Side-chain replacements in a minibinder against a Uma2 family endonuclease

Target, a Uma2 family endonuclease from a Poribacteria bacterium (possibly one domain of it): MDTINDFTIKQRKYMPVFPKADGKPTIYIDGYPCEDDEPMAETDFHAEQIITLSDQLKRYFAINDLVYIGVDSFIYYSEGDITKCVVPDIYIVFGVDKYPLRRSFYTWAEGAAPVAVLSFFLIRQHIWIGIEKLHCI

Starting binder, 84 residues: QSLREQLDAIAGRRPDNPEQALRLFVEGMQRLRDAAREGRSPRELREAGEAFLERLAENIPMFREPVFQQLGRIQLDAIIESVQ

Predicted complex (target, then binder):
């Protein structure tokens, strides 16, 4: 059985080459769940790593108004299909407005897909870096 | 073509922006993960992975930043652990 990294790969599909932001941040679309019953962080160590890393990424990209750092939220990558989603710990999207904060990220609505998704796994306390293969789903 | 040659090719590309730079990093980590699944030894993965991360930092200022150094080290350690 593949570990948590394989789960991330199975849930991701890379969007078409050269998506363009449509200039409309999309906070929420009714009918797409933004929460689940599963805990997002499994230990205090895991939660601290997500906070620390996301803060460092936000600081690094602070001067770029077209980079969104998403934390602990759903990415929906196929309009009309709520099963086509992934829930990474951190994700990075270029070409979209930094604000407002989204409840979930909808690739078709914003015209962009994450370049990277990061999921922190409790097994052996190693960080698994997501893959940019979102377009293959 | 050897694992090292494939990784050197990725690290030798010149990105135009931070998004392209991150794509190179992700591509290299995926190649290392694939190498682990192909049965490459922990030693070979460590040597190739460390060389890859070093070359990225040499070529691309973004990968000299502490946050990206940490991401690279943690991801490489996780890949090596997966074959032990």
């Amino acid at each position: 059985m593949d570990t948590i990294n394989d789960f991330t790969i199975k849930q991701r599909k890379y969007m078409p080459v050269f998506p363009k932001a449509d200039g409309k941040p999309t906070i929420y679309i009714d009918g797409y769940p933004c929460e689940d019953d599963e805990p997002m962080a499994e230990t205090d160590f895991h939660a601290e790593q997500i906070i620390t890393l996301s803060d460092q990424l936000k600081r690094y990209f602070a001067i770029n108004d077209l980079v969104y750092i998403g934390v602990d939220s759903f990415i929906y990558y196929s309009e009309g299909d709520i099963t086509k989603c992934v829930v990474p710990d951190i994700y990075i999207v270029f070409g979209v407005d930094k604000y407002p904060l989204r409840r979930s990220f909808y690739t078709w609505a914003e015209g962009a897909a994450p370049v990277a998704v990061l999921s922190f796994f409790l097994i052996r306390q190693h960080i698994w870096i997501g893959i940019e293969k979102l377009h293959c789903i | 073509q050897s694992l090292r040659e494939q990784l050197d090719a990725i690290a030798g590309r010149r990105p135009d922006n931070p998004e392209q730079a991150l794509r190179l990093f992700v591509e290299g980590m995926q190649r290392l993960r694939d190498a682990a699944r192909e049965g490459r030894s922990p030693r070979e993965l460590r040597e190739a992975g460390e060389a890859f991360l070093e070359r990225l930092a040499e070529n691309i200022p973004m990968f000299r930043e502490p946050v990206f150094q940490q991401l690279g080290r943690i991801q490489l350690d996780a890949i090596i652990e997966s074959v032990q």

The site is largely hydrophobic. Binder helix 4 sets V67, F68 and L71 against a helical stretch of the target bearing L53, Q56, L57, Y60 and F61. Binder helix 2 covers the target's I92, F94 and V115 with P18, E19, L22 and R23. All structures and outcomes here are computed, reflecting the predicted quality of the interface without any experimental support. Each variant is made from the current lead, initially the starting binder, and every replacement is in the binder.

1. R23N with F68Y comes out far behind in the prediction. In the current lead, R23 rests on target V115 and F68 sits among target L57, Y60 and F61, whereas the variant cannot be placed reliably on the target. Burying a tyrosine hydroxyl among hydrophobic side chains may be costly, but this pair alone cannot assign the loss.

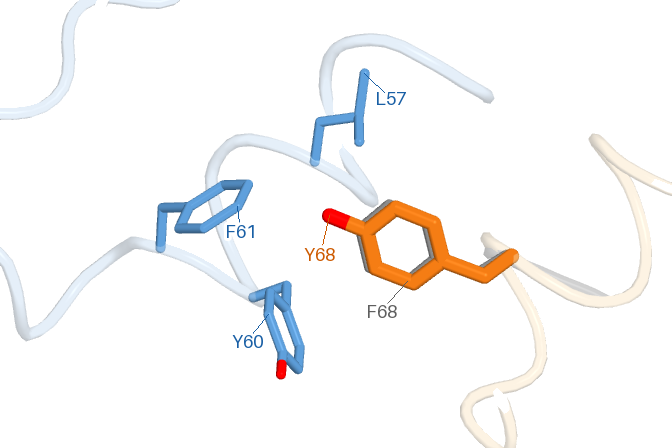
F68Y beside target L57, Y60 and F61, with the variant laid onto the earlier pose, the old side chain gray, the new one orange and target residues blue. These views use one predicted model apiece and draw its polar contacts as dashes; the text goes by what most predictions agree on, which may be fewer bonds.

2. R23N alone ranks about level with the current lead and is not kept. Asparagine touches target V115 as arginine does, so the long, charged side chain appears dispensable here. By inference, F68Y is the main liability in variant 1.

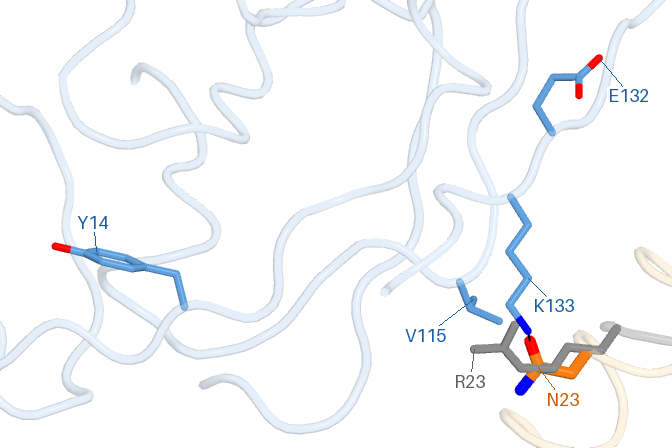
R23N with target Y14, V115, E132 and K133.

3. L71K with E81K is predicted to be very harmful. L71 ordinarily lies against target L53, L118 and I129, and E81 forms a salt bridge with target R124. With both lysines, no dependable binding arrangement emerges. Either could be responsible, since one puts a charge in a hydrophobic patch and the other brings like charges together.

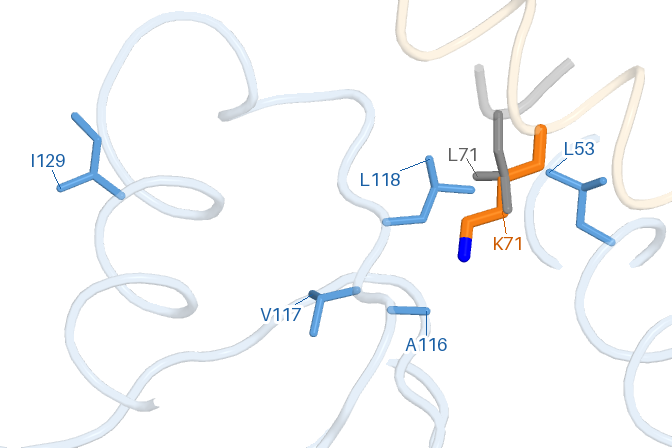
L71K among target L53, A116, V117, L118 and I129.

4. F68I ranks far lower than the current lead. Where phenylalanine meets target L57, Y60 and F61, isoleucine only grazes L57. The binder moves, and a new contact between its M62 and target F61 does not compensate. Hydrophobicity alone seems insufficient at position 68, which probably needs the reach and flat face of the ring.

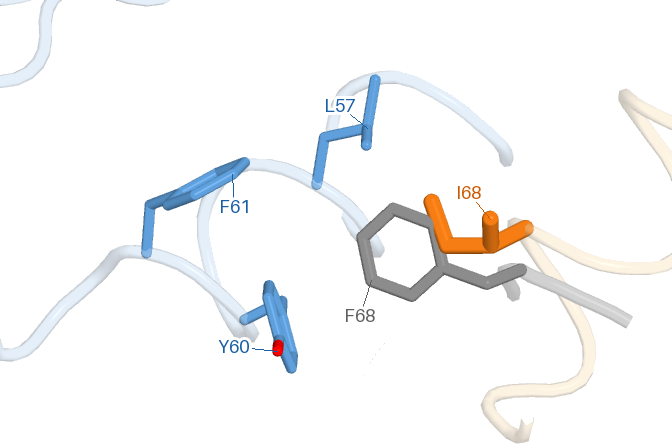
F68I with target L57, Y60 and F61.

5. R23M with E81L is predicted to be harmless, but brings no gain and is not retained. Methionine keeps the contact with target V115, while L81 trades the salt bridge to target R124 for nonpolar contact with target I123 and W128. The bridge thus looks replaceable. This casts suspicion on L71K in variant 3, although repulsion from K81 remains possible.

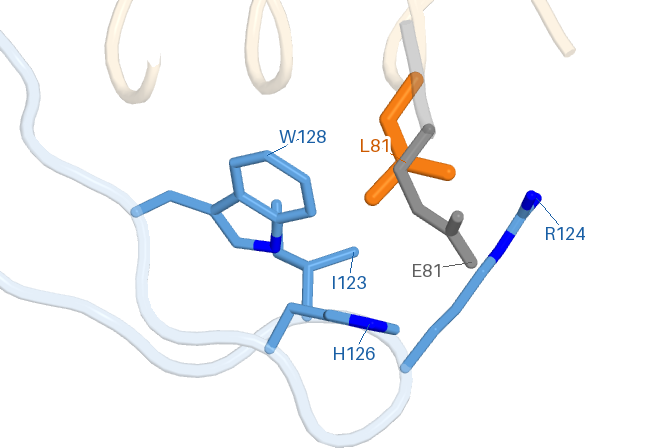
E81L near target I123, R124, H126 and W128.

6. F68L with I74V is inferior by the score. In a displaced pose, L68 makes no lasting contact with the target, while V74 lies on target W128 and I129, where I74 only brushes target I127. The two effects are not separated, but loss of the F68 ring is the likelier cause given variant 4.

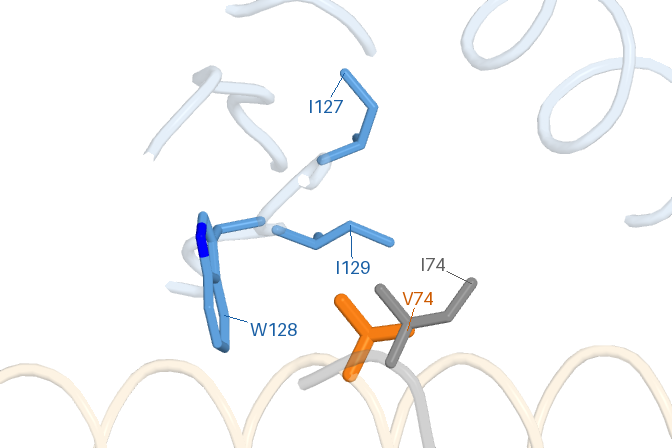
I74V beside target I127, W128 and I129.

7. L22K falls far behind in the prediction. Leucine rests against target I92 and V115, and with lysine in its place the binder finds no convincing position. The probable cause is a charged group that would have to shed water to sit on this nonpolar surface.

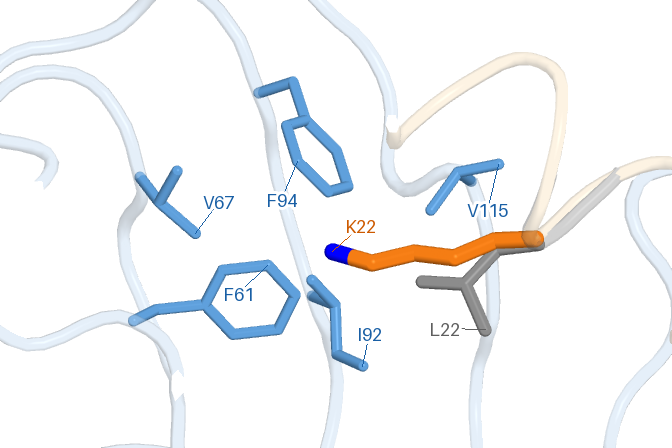
L22K, with the variant laid onto the earlier pose, near target F61, I92, F94 and V115.

8. P18E comes out ahead in the prediction, and this variant becomes the current lead. Proline touches target F94, whereas glutamate lies along target Y60 and F61 and forms a hydrogen bond to Y60. The gain plausibly comes from a side chain whose methylene groups suit aromatic rings and whose carboxylate can pair with a tyrosine hydroxyl.

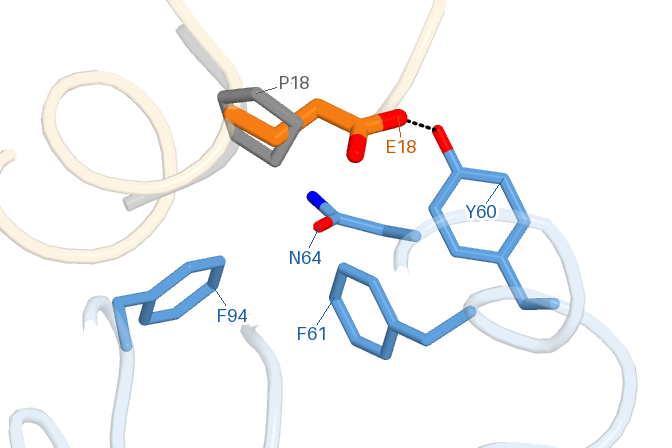
P18E with target Y60, F61, N64 and F94.

9. R33A with Q75F ranks about the same as the current lead, which stays in place. Alanine gives up the contact of R33 with target W128. F75 rests on target L118 in place of glutamine's hydrogen bonds to the backbone of target I129 and G130. As the binder resettles, its A78 reaches target I123, while its V26 and L71 leave target I131 and I129, respectively. These gains and losses may roughly cancel.

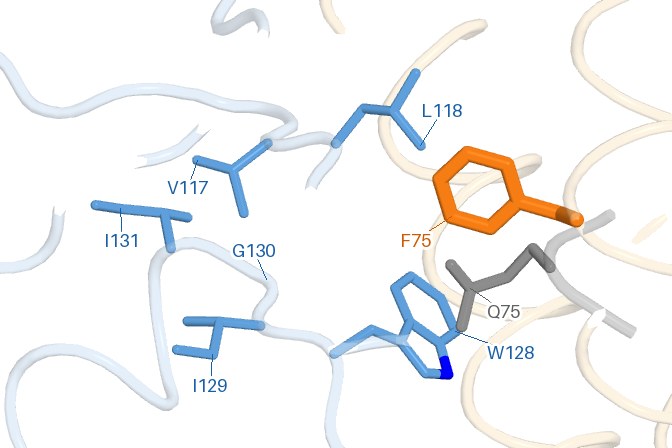
Q75F near target L118, W128, I129 and G130.

10. V67E with Q75I is far inferior by the score. V67 touches target Q56 and L57, whereas E67 meets Q56 and Y60. I75 contacts target I129 but lacks glutamine's hydrogen bonds. The binder shifts, gaining a hydrogen bond from its Q70 to target Q56 while its M62 leaves target Y60 and its L71 leaves target I129. Because variant 9 tolerates losing Q75, a charge beside hydrophobic target L57 is the stronger suspect, though it is not tested alone.

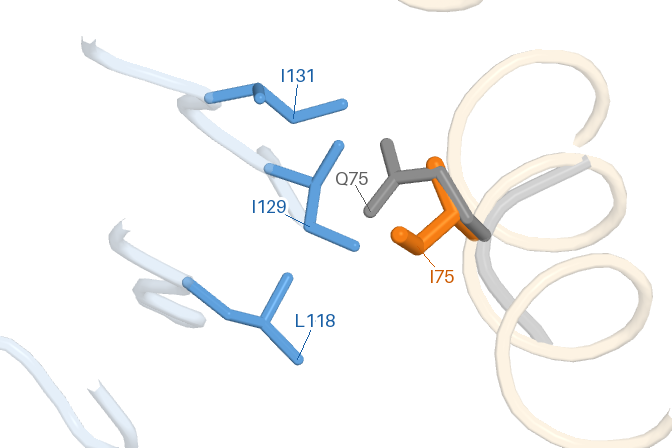
Q75I, with the old binder laid onto the new pose, beside target L118, I129 and I131.

11. R37M with Q75F comes out even in the prediction and is not carried forward. Neither side chain at position 37 holds a contact with the target. F75 again exchanges the backbone hydrogen bonds for contact with target L118, and in the altered pose binder I74 gains target F120 while binder L71 loses target I129. The exchange again looks balanced.

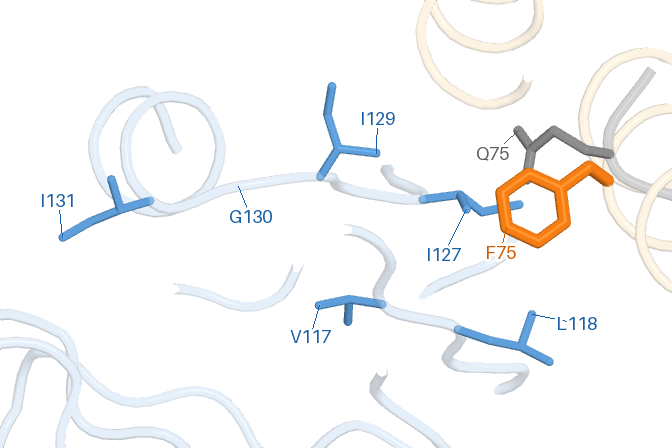
Q75F with target V117, L118, I129 and G130.

12. E19D with I79E ranks lower than the current lead. The shorter aspartate keeps target F94 but loses target V115, and E79 forfeits the faint contact of I79 with target W128. New contacts of binder N17 with target F18 and binder E18 with target F94 do not make up the difference. Reduced reach at position 19, added charge at 79, or both may be responsible.

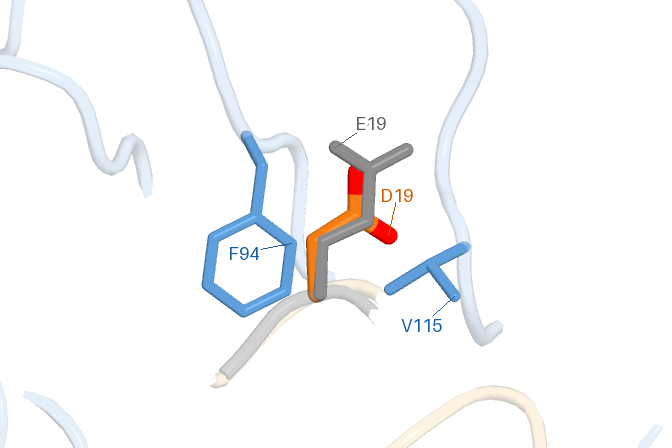
E19D, with the old binder laid onto the new pose, beside target F94 and V115.

13. R37M alone is predicted to be harmless, leaving the current lead unchanged. Neither arginine nor methionine engages the target steadily, which fits the absence of an effect. It follows that Q75F is probably also neutral in variant 11.

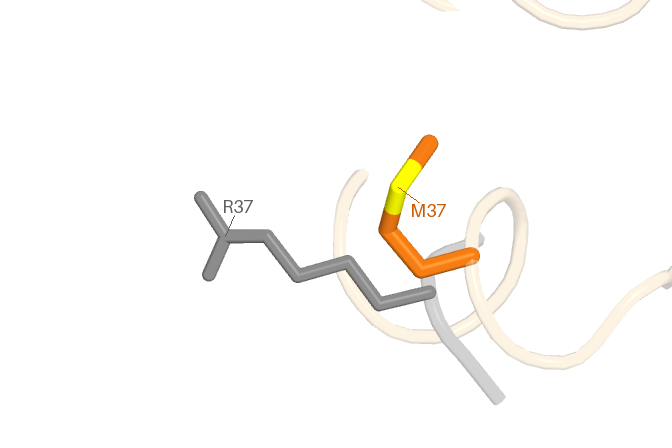
R37M, with no target residue close enough to be drawn.

14. Q30N with L71F ranks alongside the current lead and is not adopted. Q30 has no stable partner, and N30 only skims target H135. Position 71 moves from target I129 to L118 as the binder repositions. Binder Q70 and I74 gain target L53 and F120, respectively, binder V26 loses target I131, and binder Q75 swaps a backbone hydrogen bond from target I129 to V117. Position 71 apparently accepts a larger hydrophobic residue.

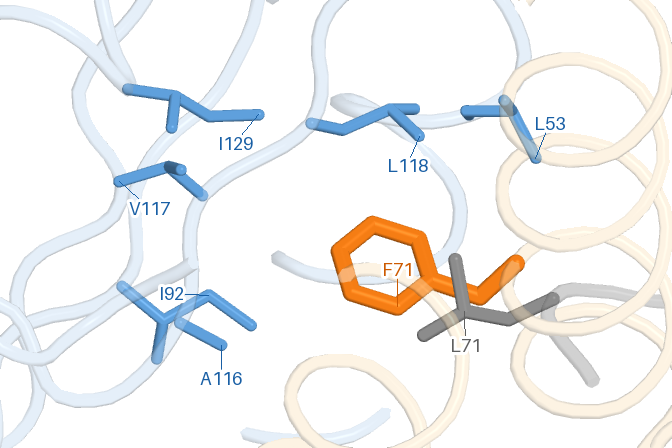
L71F among target L53, I92, V117, L118 and I129.

15. L22A with Q84R is superior by the score, and both replacements join P18E in the current lead. Leucine touches target I92, F94 and V115, while alanine retains only F94. Position 84 has no persistent contact before or after. In the new pose, binder R23 hydrogen-bonds to the backbone of target A113, binder F25 meets target V117, and binder V26 moves from target I131 to V115. Binder E19 and L71 lose target V115 and I129, respectively. A smaller residue at 22 may let helix 2 settle differently against the target strand, but a contribution from Q84R cannot be excluded.

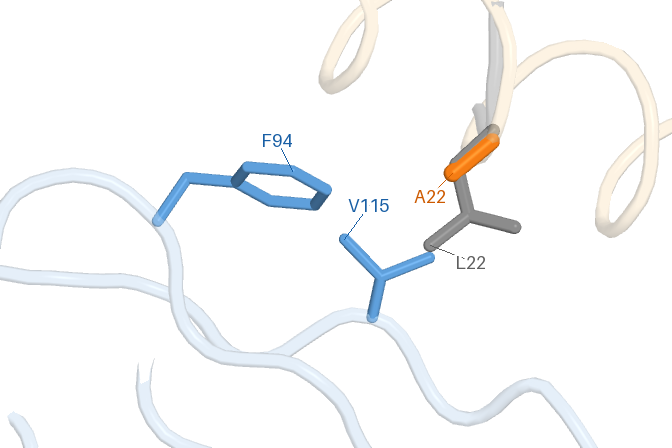
L22A, with the old binder laid onto the new pose, near target F94 and V115.

16. Q75F alone is predicted to be harmful and is not kept. In the current lead, Q75 now lies on target L118 and hydrogen-bonds to the backbone of target S119. Phenylalanine contacts target L118, I127 and I129 but cannot make that bond, and the binder moves. Its E18 leaves target Y60 for a hydrogen bond to target N64, and its R23 loses the bond to target A113. A replacement tolerated in variants 9 and 11 thus appears costly once the pose relies on a different set of hydrogen bonds.

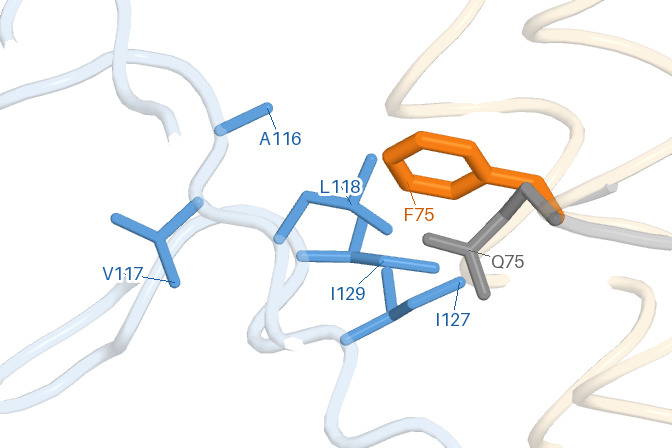
Q75F, with the old binder laid onto the new pose, beside target L118, I127 and I129.

The best design overall is variant 15, which carries P18E, L22A and Q84R. It ranks far higher than the starting binder, and its interface is predicted with confidence.

Final binder: QSLREQLDAIAGRRPDNEEQAARLFVEGMQRLRDAAREGRSPRELREAGEAFLERLAENIPMFREPVFQQLGRIQLDAIIESVR

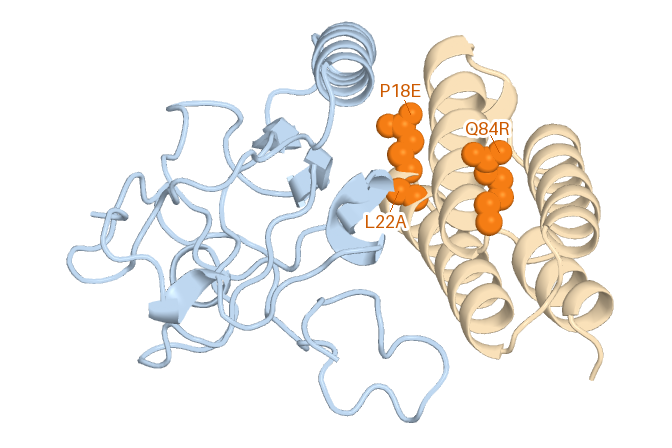
The whole final complex, with the target pale blue, the binder pale orange and the side chains changed by P18E, L22A and Q84R as orange spheres.

The predictions favor a hydrophobic face on binder helix 4, anchored by F68 against target L57, Y60 and F61. Beside it, V67 covers target Q56 and L57, L71 covers target L53, V117 and L118, and I74 and A78 meet target F120. Position 68 appears to need phenylalanine, since variants with isoleucine, leucine or tyrosine all rank lower, although only isoleucine is tested alone. Position 71 seems to accept leucine or phenylalanine. On helix 2, the favored arrangement has a small nonpolar residue at 22 against target F94, with F25 and V26 on the strand carrying target V115 and V117.

Around this core, the predictions favor side chains that both pack and form hydrogen bonds: binder E18 to target Y60, binder R23 to the backbone of target A113, and binder Q75 to the backbone of target S119. Binder positions 37 and 81 tolerate the nonpolar residues tried. The predictions weigh against lysine at 22 and, on the weaker evidence of paired replacements, against charge at 67 or 71 and the combination of E19D with I79E. In the final pose, they also disfavor trading the hydrogen bond of Q75 for an aromatic ring.